Substitutions in a minibinder against an Odoribacter HEAT repeat domain-containing protein

Target sequence: MENNEEILKKISSGDPEAIAEAVDTVKENGDLVIAGKLLDILSQPLAPSTITIIANLLADIKDNQFKDLLIQKLEQTSEGTLKKELLRIVWESSLDYSSYLDHFLQILQEDDFTVAFEASTVIENLVPHLMPEQRTKLTDILQIFPEDKKFLAENILEELSYQE

Starting binder sequence: MLTEKQRKRFEQYFENLKEIFGDDFGVDFSFFSEESFKAELEKMPDERERRRLERIYKKLQRLIDKYEEAAQ

Folding the sequences together gives this model.
Amino acid sequence: MENNEEILKKISSGDPEAIAEAVDTVKENGDLVIAGKLLDILSQPLAPSTITIIANLLADIKDNQFKDLLIQKLEQTSEGTLKKELLRIVWESSLDYSSYLDHFLQILQEDDFTVAFEASTVIENLVPHLMPEQRTKLTDILQIFPEDKKFLAENILEELSYQE
Amino acid sequence: MLTEKQRKRFEQYFENLKEIFGDDFGVDFSFFSEESFKAELEKMPDERERRRLERIYKKLQRLIDKYEEAAQ
């Protein structure tokens, strides 16, 4: 079996045939180890096409254990462009991130608008899966939101009201 | 009629959406329609970008609706 270092080299190579081969290998035989390494590579300067390939692979992961890896990376990340990519992976994923609501809510409140916009998309997607106490907490916090993010809060509140 | 505060907020959201979409998306609220949005989707072979645009379009439609409602 091709080792993880060879896979990562091919994905970063700029060679379309090598990239396609590595993508197929990860789709067929990928595990949490290569997923973690792909997350780490996103912190590097990468061509936009390489970023898209990696993000697509990560968003398609079905293993629930990946959620903790992604959230840990998000917590370690202060750079806005990478934060936006990680949040996009979350809302594109089929995994249920509702247990991490507080992480996304903090980003919505504290980060710049473009990062907060992505976090709002994540939270809207979580609404159908939230427990009643989470819905109440979210509703209360959104009532007193900062002016520059009020529209994002209002969109989430509308989504909450639809579930009633 | 939009207030100056509403206009500035709308412009900020629009600029942030351009950063996300890129200038080539060509968002123009005067001509933005479901048909023009679907035409942009057909140009995108990557499903990841299509899902991204659909989410952004949904938020944009909510913004436009609130804009039009406030102008009443």
């Amino acid at each position: 079996m091709e080792n993880n270092e060879e896979i990562l080299k091919k994905i970063s190579s700029g060679d379309p045939e090598a990239i396609a081969e590595a993508v197929d290998t990860v789709k067929e035989n990928g595990d949490l180890v290569i997923a973690g390494k792909l997350l780490d590579i996103l912190s590097q300067p990468l061509a936009p096409s390489t970023i898209t390939i990696i993000a697509n692979l990560l968003a398609d992961i079905k293993d629930n254990q990946f959620k903790d890896l992604l959230i840990q990376k998000l917590e370690q990340t202060s750079e806005g462009t990478l934060k936006k990519e990680l949040l996009r992976i979350v809302w594109e994923s089929s995994l249920d991130y509702s247990s991490y609501l507080d992480h996304f809510l903090q980003i919505l409140q504290e980060d710049d608008f473009t990062v907060a916009f992505e976090a709002s998309t994540v939270i809207e997607n979580l609404v159908p899966h939230l427990m009643p106490e989470q819905r109440t907490k979210l509703t209360d916090i959104l009532q007193i939101f900062p002016e520059d993010k009020k529209f994002l809060a209002e969109n989430i509140l509308e989504e909450l009201s639809y579930q009633e | 009629m939009l207030t100056e505060k509403q206009r500035k907020r709308f412009e900020q959201y629009f600029e942030n959406l351009k950063e996300i979409f890129g200038d080539d998306f060509g968002v123009d609220f005067s001509f933005f329609s479901e048909e023009s949005f679907k035409a942009e989707l057909e140009k995108m072979p990557d499903e990841r970008e299509r899902r991204r645009l659909e989410r952004i379009y949904k938020k944009l439609q909510r913004l436009i609706d609130k804009y039009e409602e406030a102008a009443q």

All structures and changes in binding described here are computed predictions, not measurements.

1. After N16G+R62K, in the binder's first and third helices respectively, does it bind the target more or less avidly? Result: Less avidly, the prediction suggests. Neither the mutant nor the starting binder settles into a reliable modelled position, so contacts cannot explain the difference. The starting sequence remains the working design.

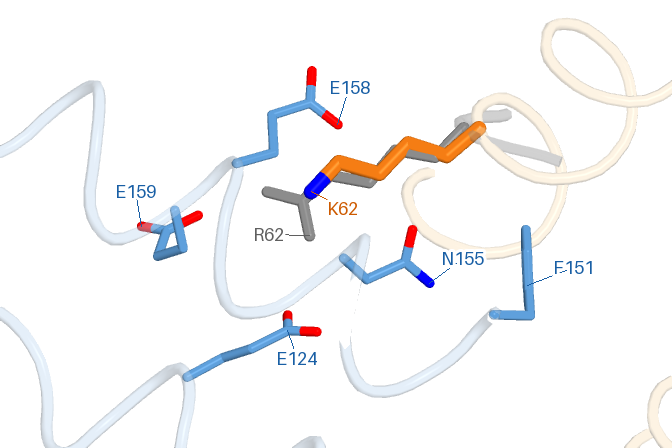
R62K near target F151, N155 and E158, with the old side chain gray, the new one orange and target residues blue. The close-ups each come from a single predicted structure, whose polar contacts are dashed; the text follows the consensus of the predictions, so the two can differ.

2. How does Y13W+K66A affect the binder's recognition of the target? Result: Predicted recognition improves greatly. A well-defined complex appears, with binder W13, in the first helix, lying against target F113, K150 and F151 and hydrogen-bonding to the backbone of D148. Binder A66, in the third helix, makes no lasting contact. Tryptophan's broad ring plausibly anchors the binder on this aromatic patch, although the paired substitutions cannot be credited separately. This mutant becomes the working design.

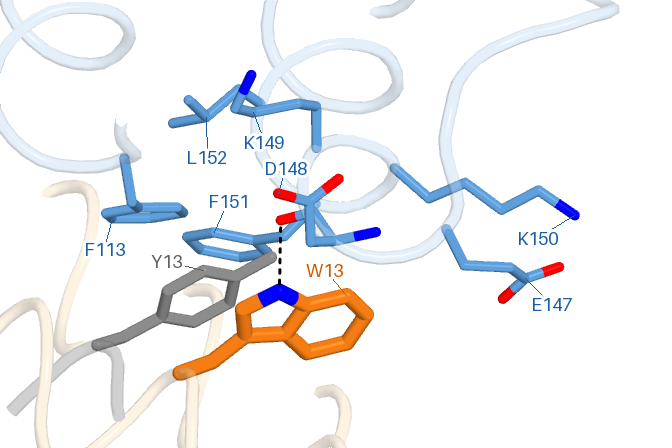
Y13W with target F113, D148, K150 and F151.

3. Predict the outcome of R9N+R55K on complex formation. Result: Complex formation is predicted to be about the same. Binder R9, in the first helix, rests against target E147 and D148; asparagine keeps only E147, adding a hydrogen bond. In the third helix, K55 retains target W91 and T121 and hydrogen-bonds to N125. It gives up arginine's contact with F117 and salt bridge to E118, but escapes the like charge of target R88. Gains and losses may cancel, and neither substitution is kept.

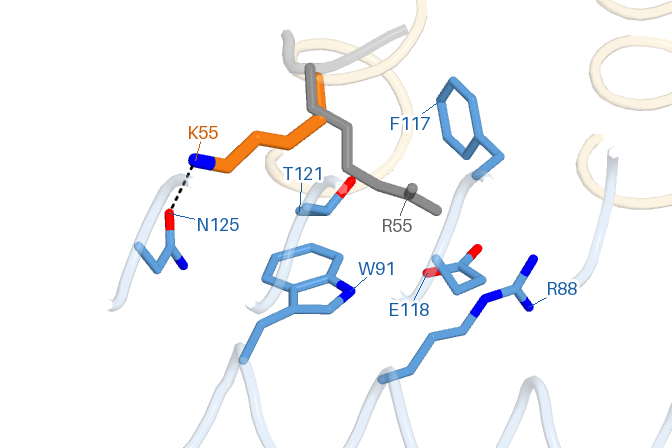
R55K with target R88, W91, F117, E118, T121 and N125.

4. With W13Q+K59Q, is binding more or less avid? Result: Less avid, according to the prediction. Of tryptophan's target partners, binder Q13 keeps only F151. In the third helix, K59 lies along target F117, F151 and L152 and forms a salt bridge with E124; glutamine retains only F117 and adds a hydrogen bond to N155. Lost packing at either position, or the lost charge, could be responsible. The working design stands.

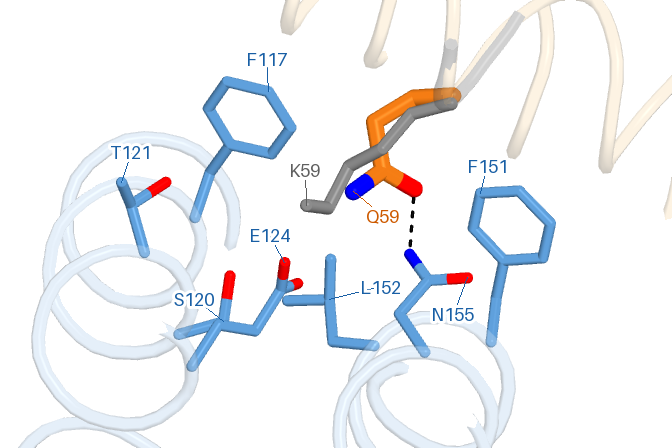
K59Q with target F117, E124, F151, L152 and N155.

5. What does R62E do to recognition of the target? Result: Predicted recognition suffers severely. Binder R62 touches target F151, hydrogen-bonds to N155 and forms a salt bridge with E158. With glutamate there, the model no longer places the binder reliably. The likely cause is charge reversal, which turns attraction to E158 into repulsion. The substitution is discarded.

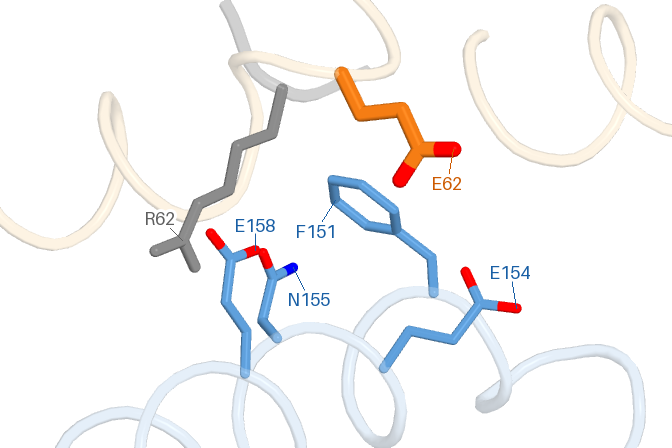
R62E, overlaid on the working design's pose, with target F151, E154, N155 and E158.

6. Predict how W13Q alone affects complex formation. Result: Complex formation is predicted to be disfavoured. Binder Q13 still reaches target F151, but loses F113, K150 and the backbone hydrogen bond to D148. This isolates position 13 and suggests that a smaller, polar side chain cannot cover the patch as the ring does. W13 stays.

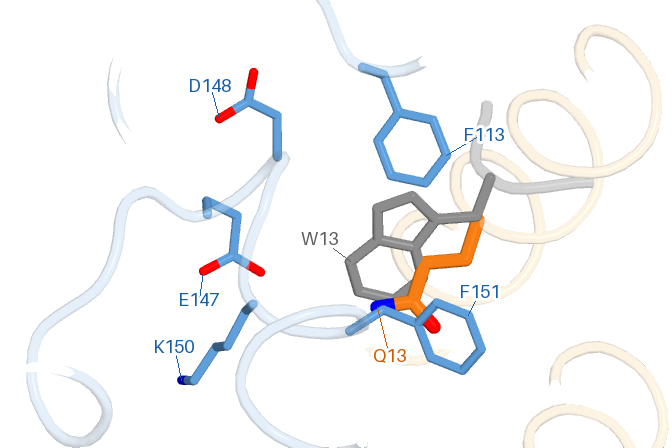
W13Q with target F113, D148, K150 and F151.

7. After R52H, in the third helix, does the binder hold the target more or less avidly? Result: Less avidly, the model indicates. Binder R52 lies against target W91 and forms a salt bridge with E92. Histidine keeps W91 and hydrogen-bonds to target R88 and E118, but the salt bridge goes, as do binder R48's links to target N56 and D60. The new bonds apparently cannot replace a long, positive side chain here. The working design is unchanged.

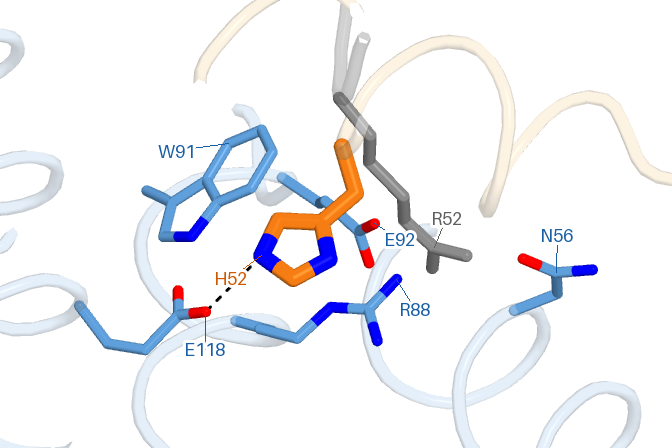
R52H with target R88, W91, E92 and E118.

8. How well does the binder recognise the target after R52Y+R55L? Result: Predicted recognition falls sharply. In the working design, both arginines lean on target W91, with binder R52 pairing with target E92 and binder R55 with target E118. The mutant has no dependable modelled placement. Uncharged, greasier side chains probably suit this acidic surface poorly, though the loss cannot be assigned to either alone. Both arginines are retained.

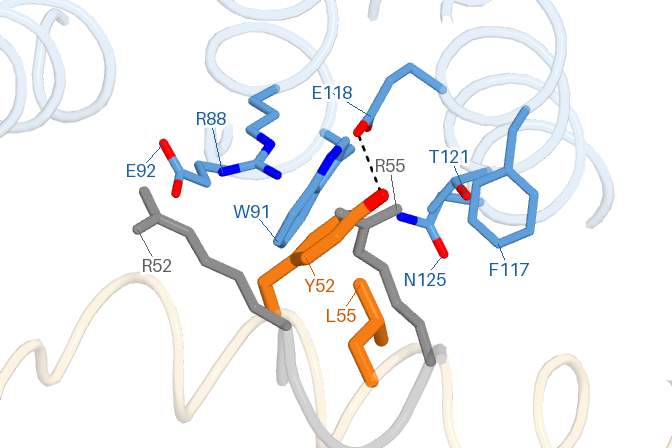
R52Y+R55L with target W91, E92, F117 and E118.

9. Predict the effect of L17F, in the first helix, on complex formation. Result: Complex formation is predicted to be favoured. Binder L17 touches only target F117, whereas phenylalanine also reaches F113 and F151. The larger ring seems to fill out the aromatic cluster beside binder W13. Elsewhere, binder D24 gains a salt bridge to target K84, while binder R48 loses one to target E92. This mutant becomes the working design.

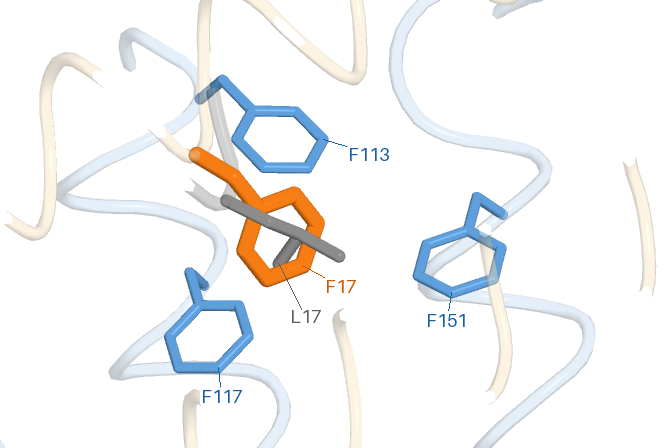
L17F with target F113, F117 and F151.

10. After R62K+A66K, is the target bound more or less avidly? Result: More avidly, by prediction. Binder K62 preserves arginine's hydrogen bond to target N155 and salt bridge to E158. Where alanine had no lasting partner, the restored K66 lies against target F151 and pairs with E154. Lysine suits this spot, offering a hydrocarbon stem to the ring and a positive tip to the acid. That may explain the gain, although neither substitution is tested alone. Both enter the working design.

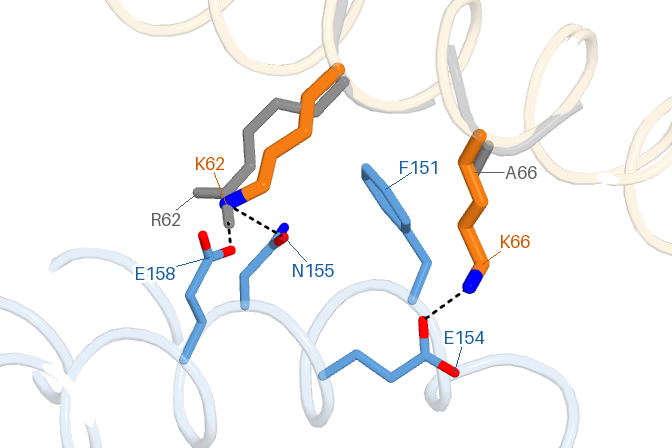
R62K+A66K with target F151, E154, N155 and E158.

11. What is the effect of D23E, in the first helix, on recognition? Result: Predicted recognition looks essentially the same. Binder D23 only grazes target K84, and the longer glutamate forms a salt bridge with it. The pairing may add little because binder D24 already engages that lysine. D23 is kept.

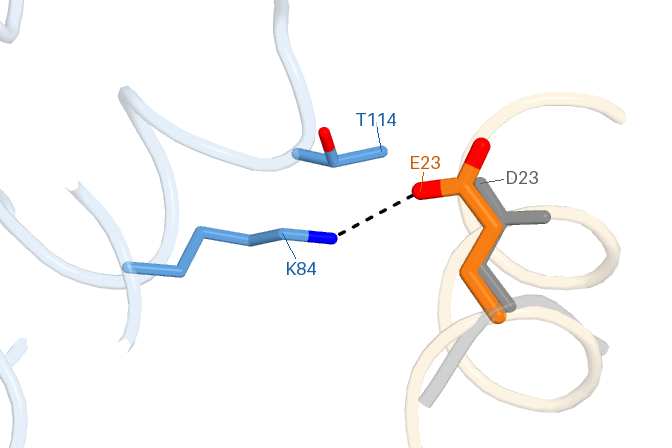
D23E with target K84 and T114.

12. Predict the outcome of E19D+K62I on complex formation. Result: Complex formation is predicted to be disfavoured. In the first helix, binder E19 rests on target T114, which the shorter aspartate scarcely reaches. Binder I62 touches target F151 but gives up lysine's bonds to N155 and E158, and binder W13 loses target F113. The missing charge at 62 is a plausible cause, though E19D may contribute. Neither substitution is adopted.

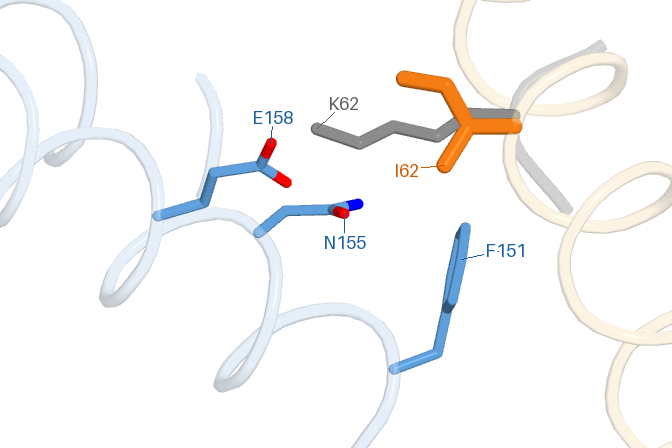
K62I with target F151, N155 and E158.

13. Does R9V+K62H make binding more or less avid? Result: Less avid, the prediction suggests. Binder V9 keeps target E147 but loses D148. Binder H62 touches target F151 and hydrogen-bonds to N155 and E158, without lysine's salt bridge, and binder W13 again loses target F113. Mostly uncharged histidine fits the inference that position 62 needs a positive charge, but R9V may share the blame. The working design stands.

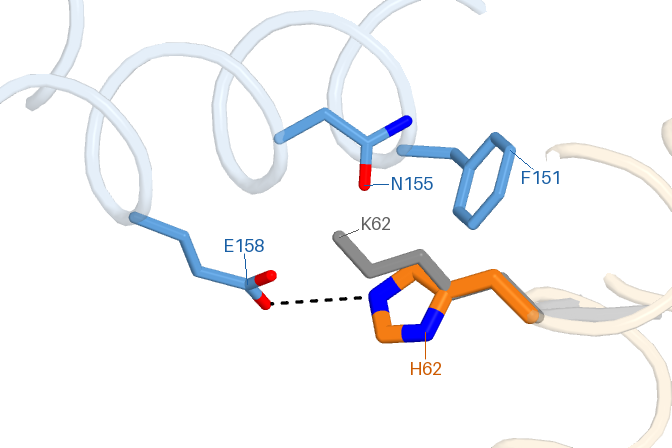
K62H with target F151, N155 and E158.

14. How does E19K+D23E affect recognition of the target? Result: Predicted recognition is about the same. Binder K19 keeps glutamate's contact with target T114 and adds a salt bridge to D112, while binder E23 again pairs with target K84. Such pairs may be too exposed to water to contribute much. Neither substitution is carried forward.

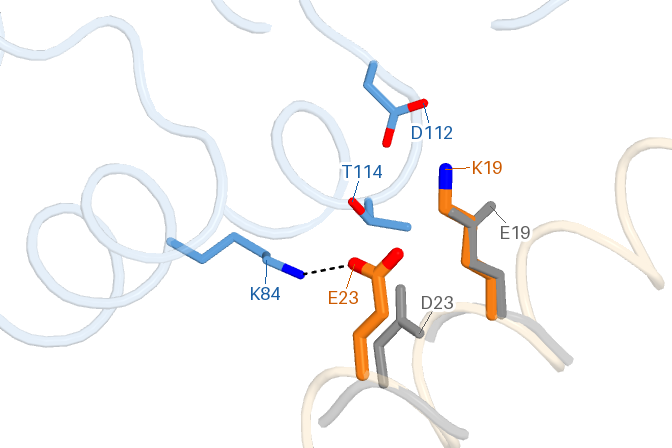
E19K+D23E with target K84, D112 and T114.

15. Predict what I20A, in the first helix, does to complex formation. Result: Complex formation is predicted to be strongly disfavoured. Binder I20 nestles against target F113, T114 and F117, while alanine reaches only F113. The binder shifts, R9 losing target E147 and D148, and W13 its backbone hydrogen bond. Isoleucine's hydrophobic bulk probably helps seat the whole helix. I20 stays.

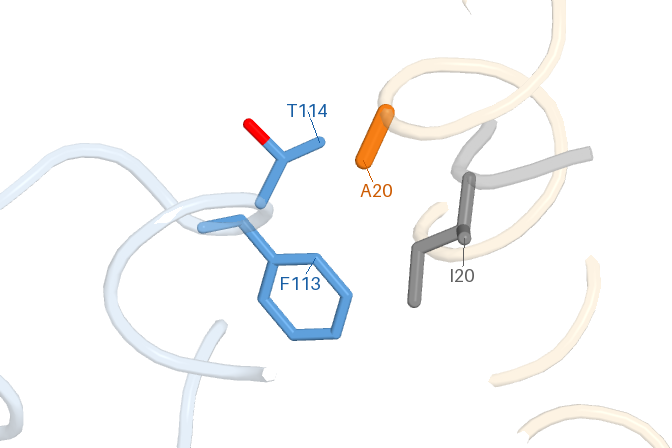
I20A with target F113 and T114, the working design overlaid on the mutant's pose.

16. After R50K, in the third helix, does the binder bind more or less avidly? Result: Apparently neither; predicted binding looks unchanged. Neither side chain makes a lasting contact with the target, and the charge is preserved, so little effect is expected. R50 is retained.

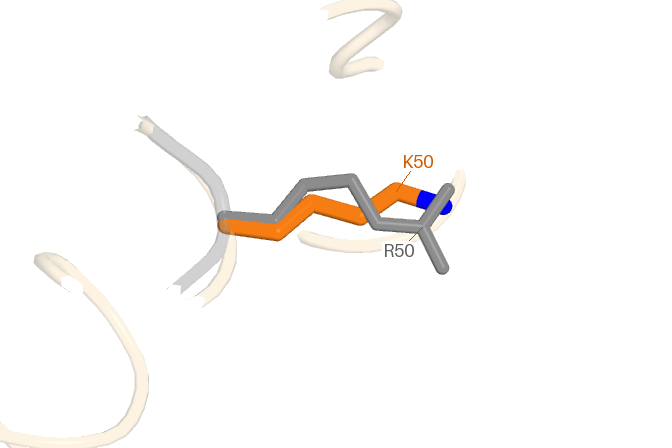
R50K, with no target residue near enough to be drawn.

The best design overall is mutant 10, predicted to bind far better than the starting binder. It carries Y13W+L17F+R62K, with position 66 returned to its original lysine.

Final binder sequence: MLTEKQRKRFEQWFENFKEIFGDDFGVDFSFFSEESFKAELEKMPDERERRRLERIYKKLQKLIDKYEEAAQ

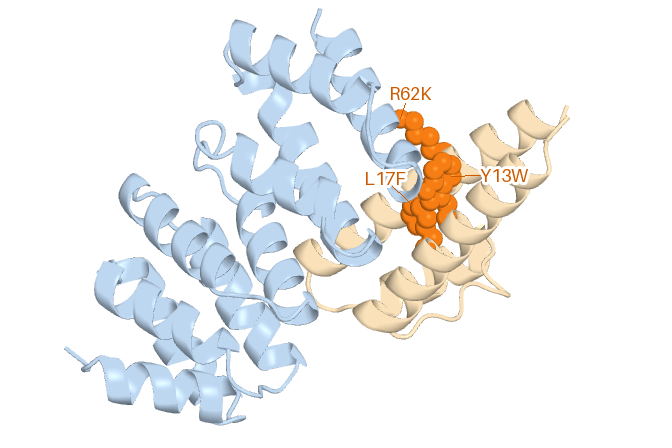
The final complex, with the target pale blue, the binder pale orange and side chains that differ from the start as orange spheres.

For this target, the predictions favour large hydrophobic side chains against its F113, F117 and F151 patch. The binder's first helix supplies tryptophan at 13, phenylalanine at 17 and isoleucine at 20, each supported by a single substitution. Binder I56 and L63 also touch the patch, but are untested.

Around this core, the predictions favour long, positive side chains on the binder's third helix, facing the target's acids. In the final model, binder R52 pairs with target E118, R55 and K59 with E124, K62 with E158, and K66 with E154. The evidence is most direct at 52 and 62; the other positions change only in pairs. Binder R48 also engages target D60 and E92, but is never varied.

Extra salt bridges from binder positions 19 and 23 bring no clear predicted gain. The changes to avoid, by these predictions, are shrinking the side chain at 13 or 20, removing the positive charge at 52 or 62, and especially placing an acid at 62, opposite target E158.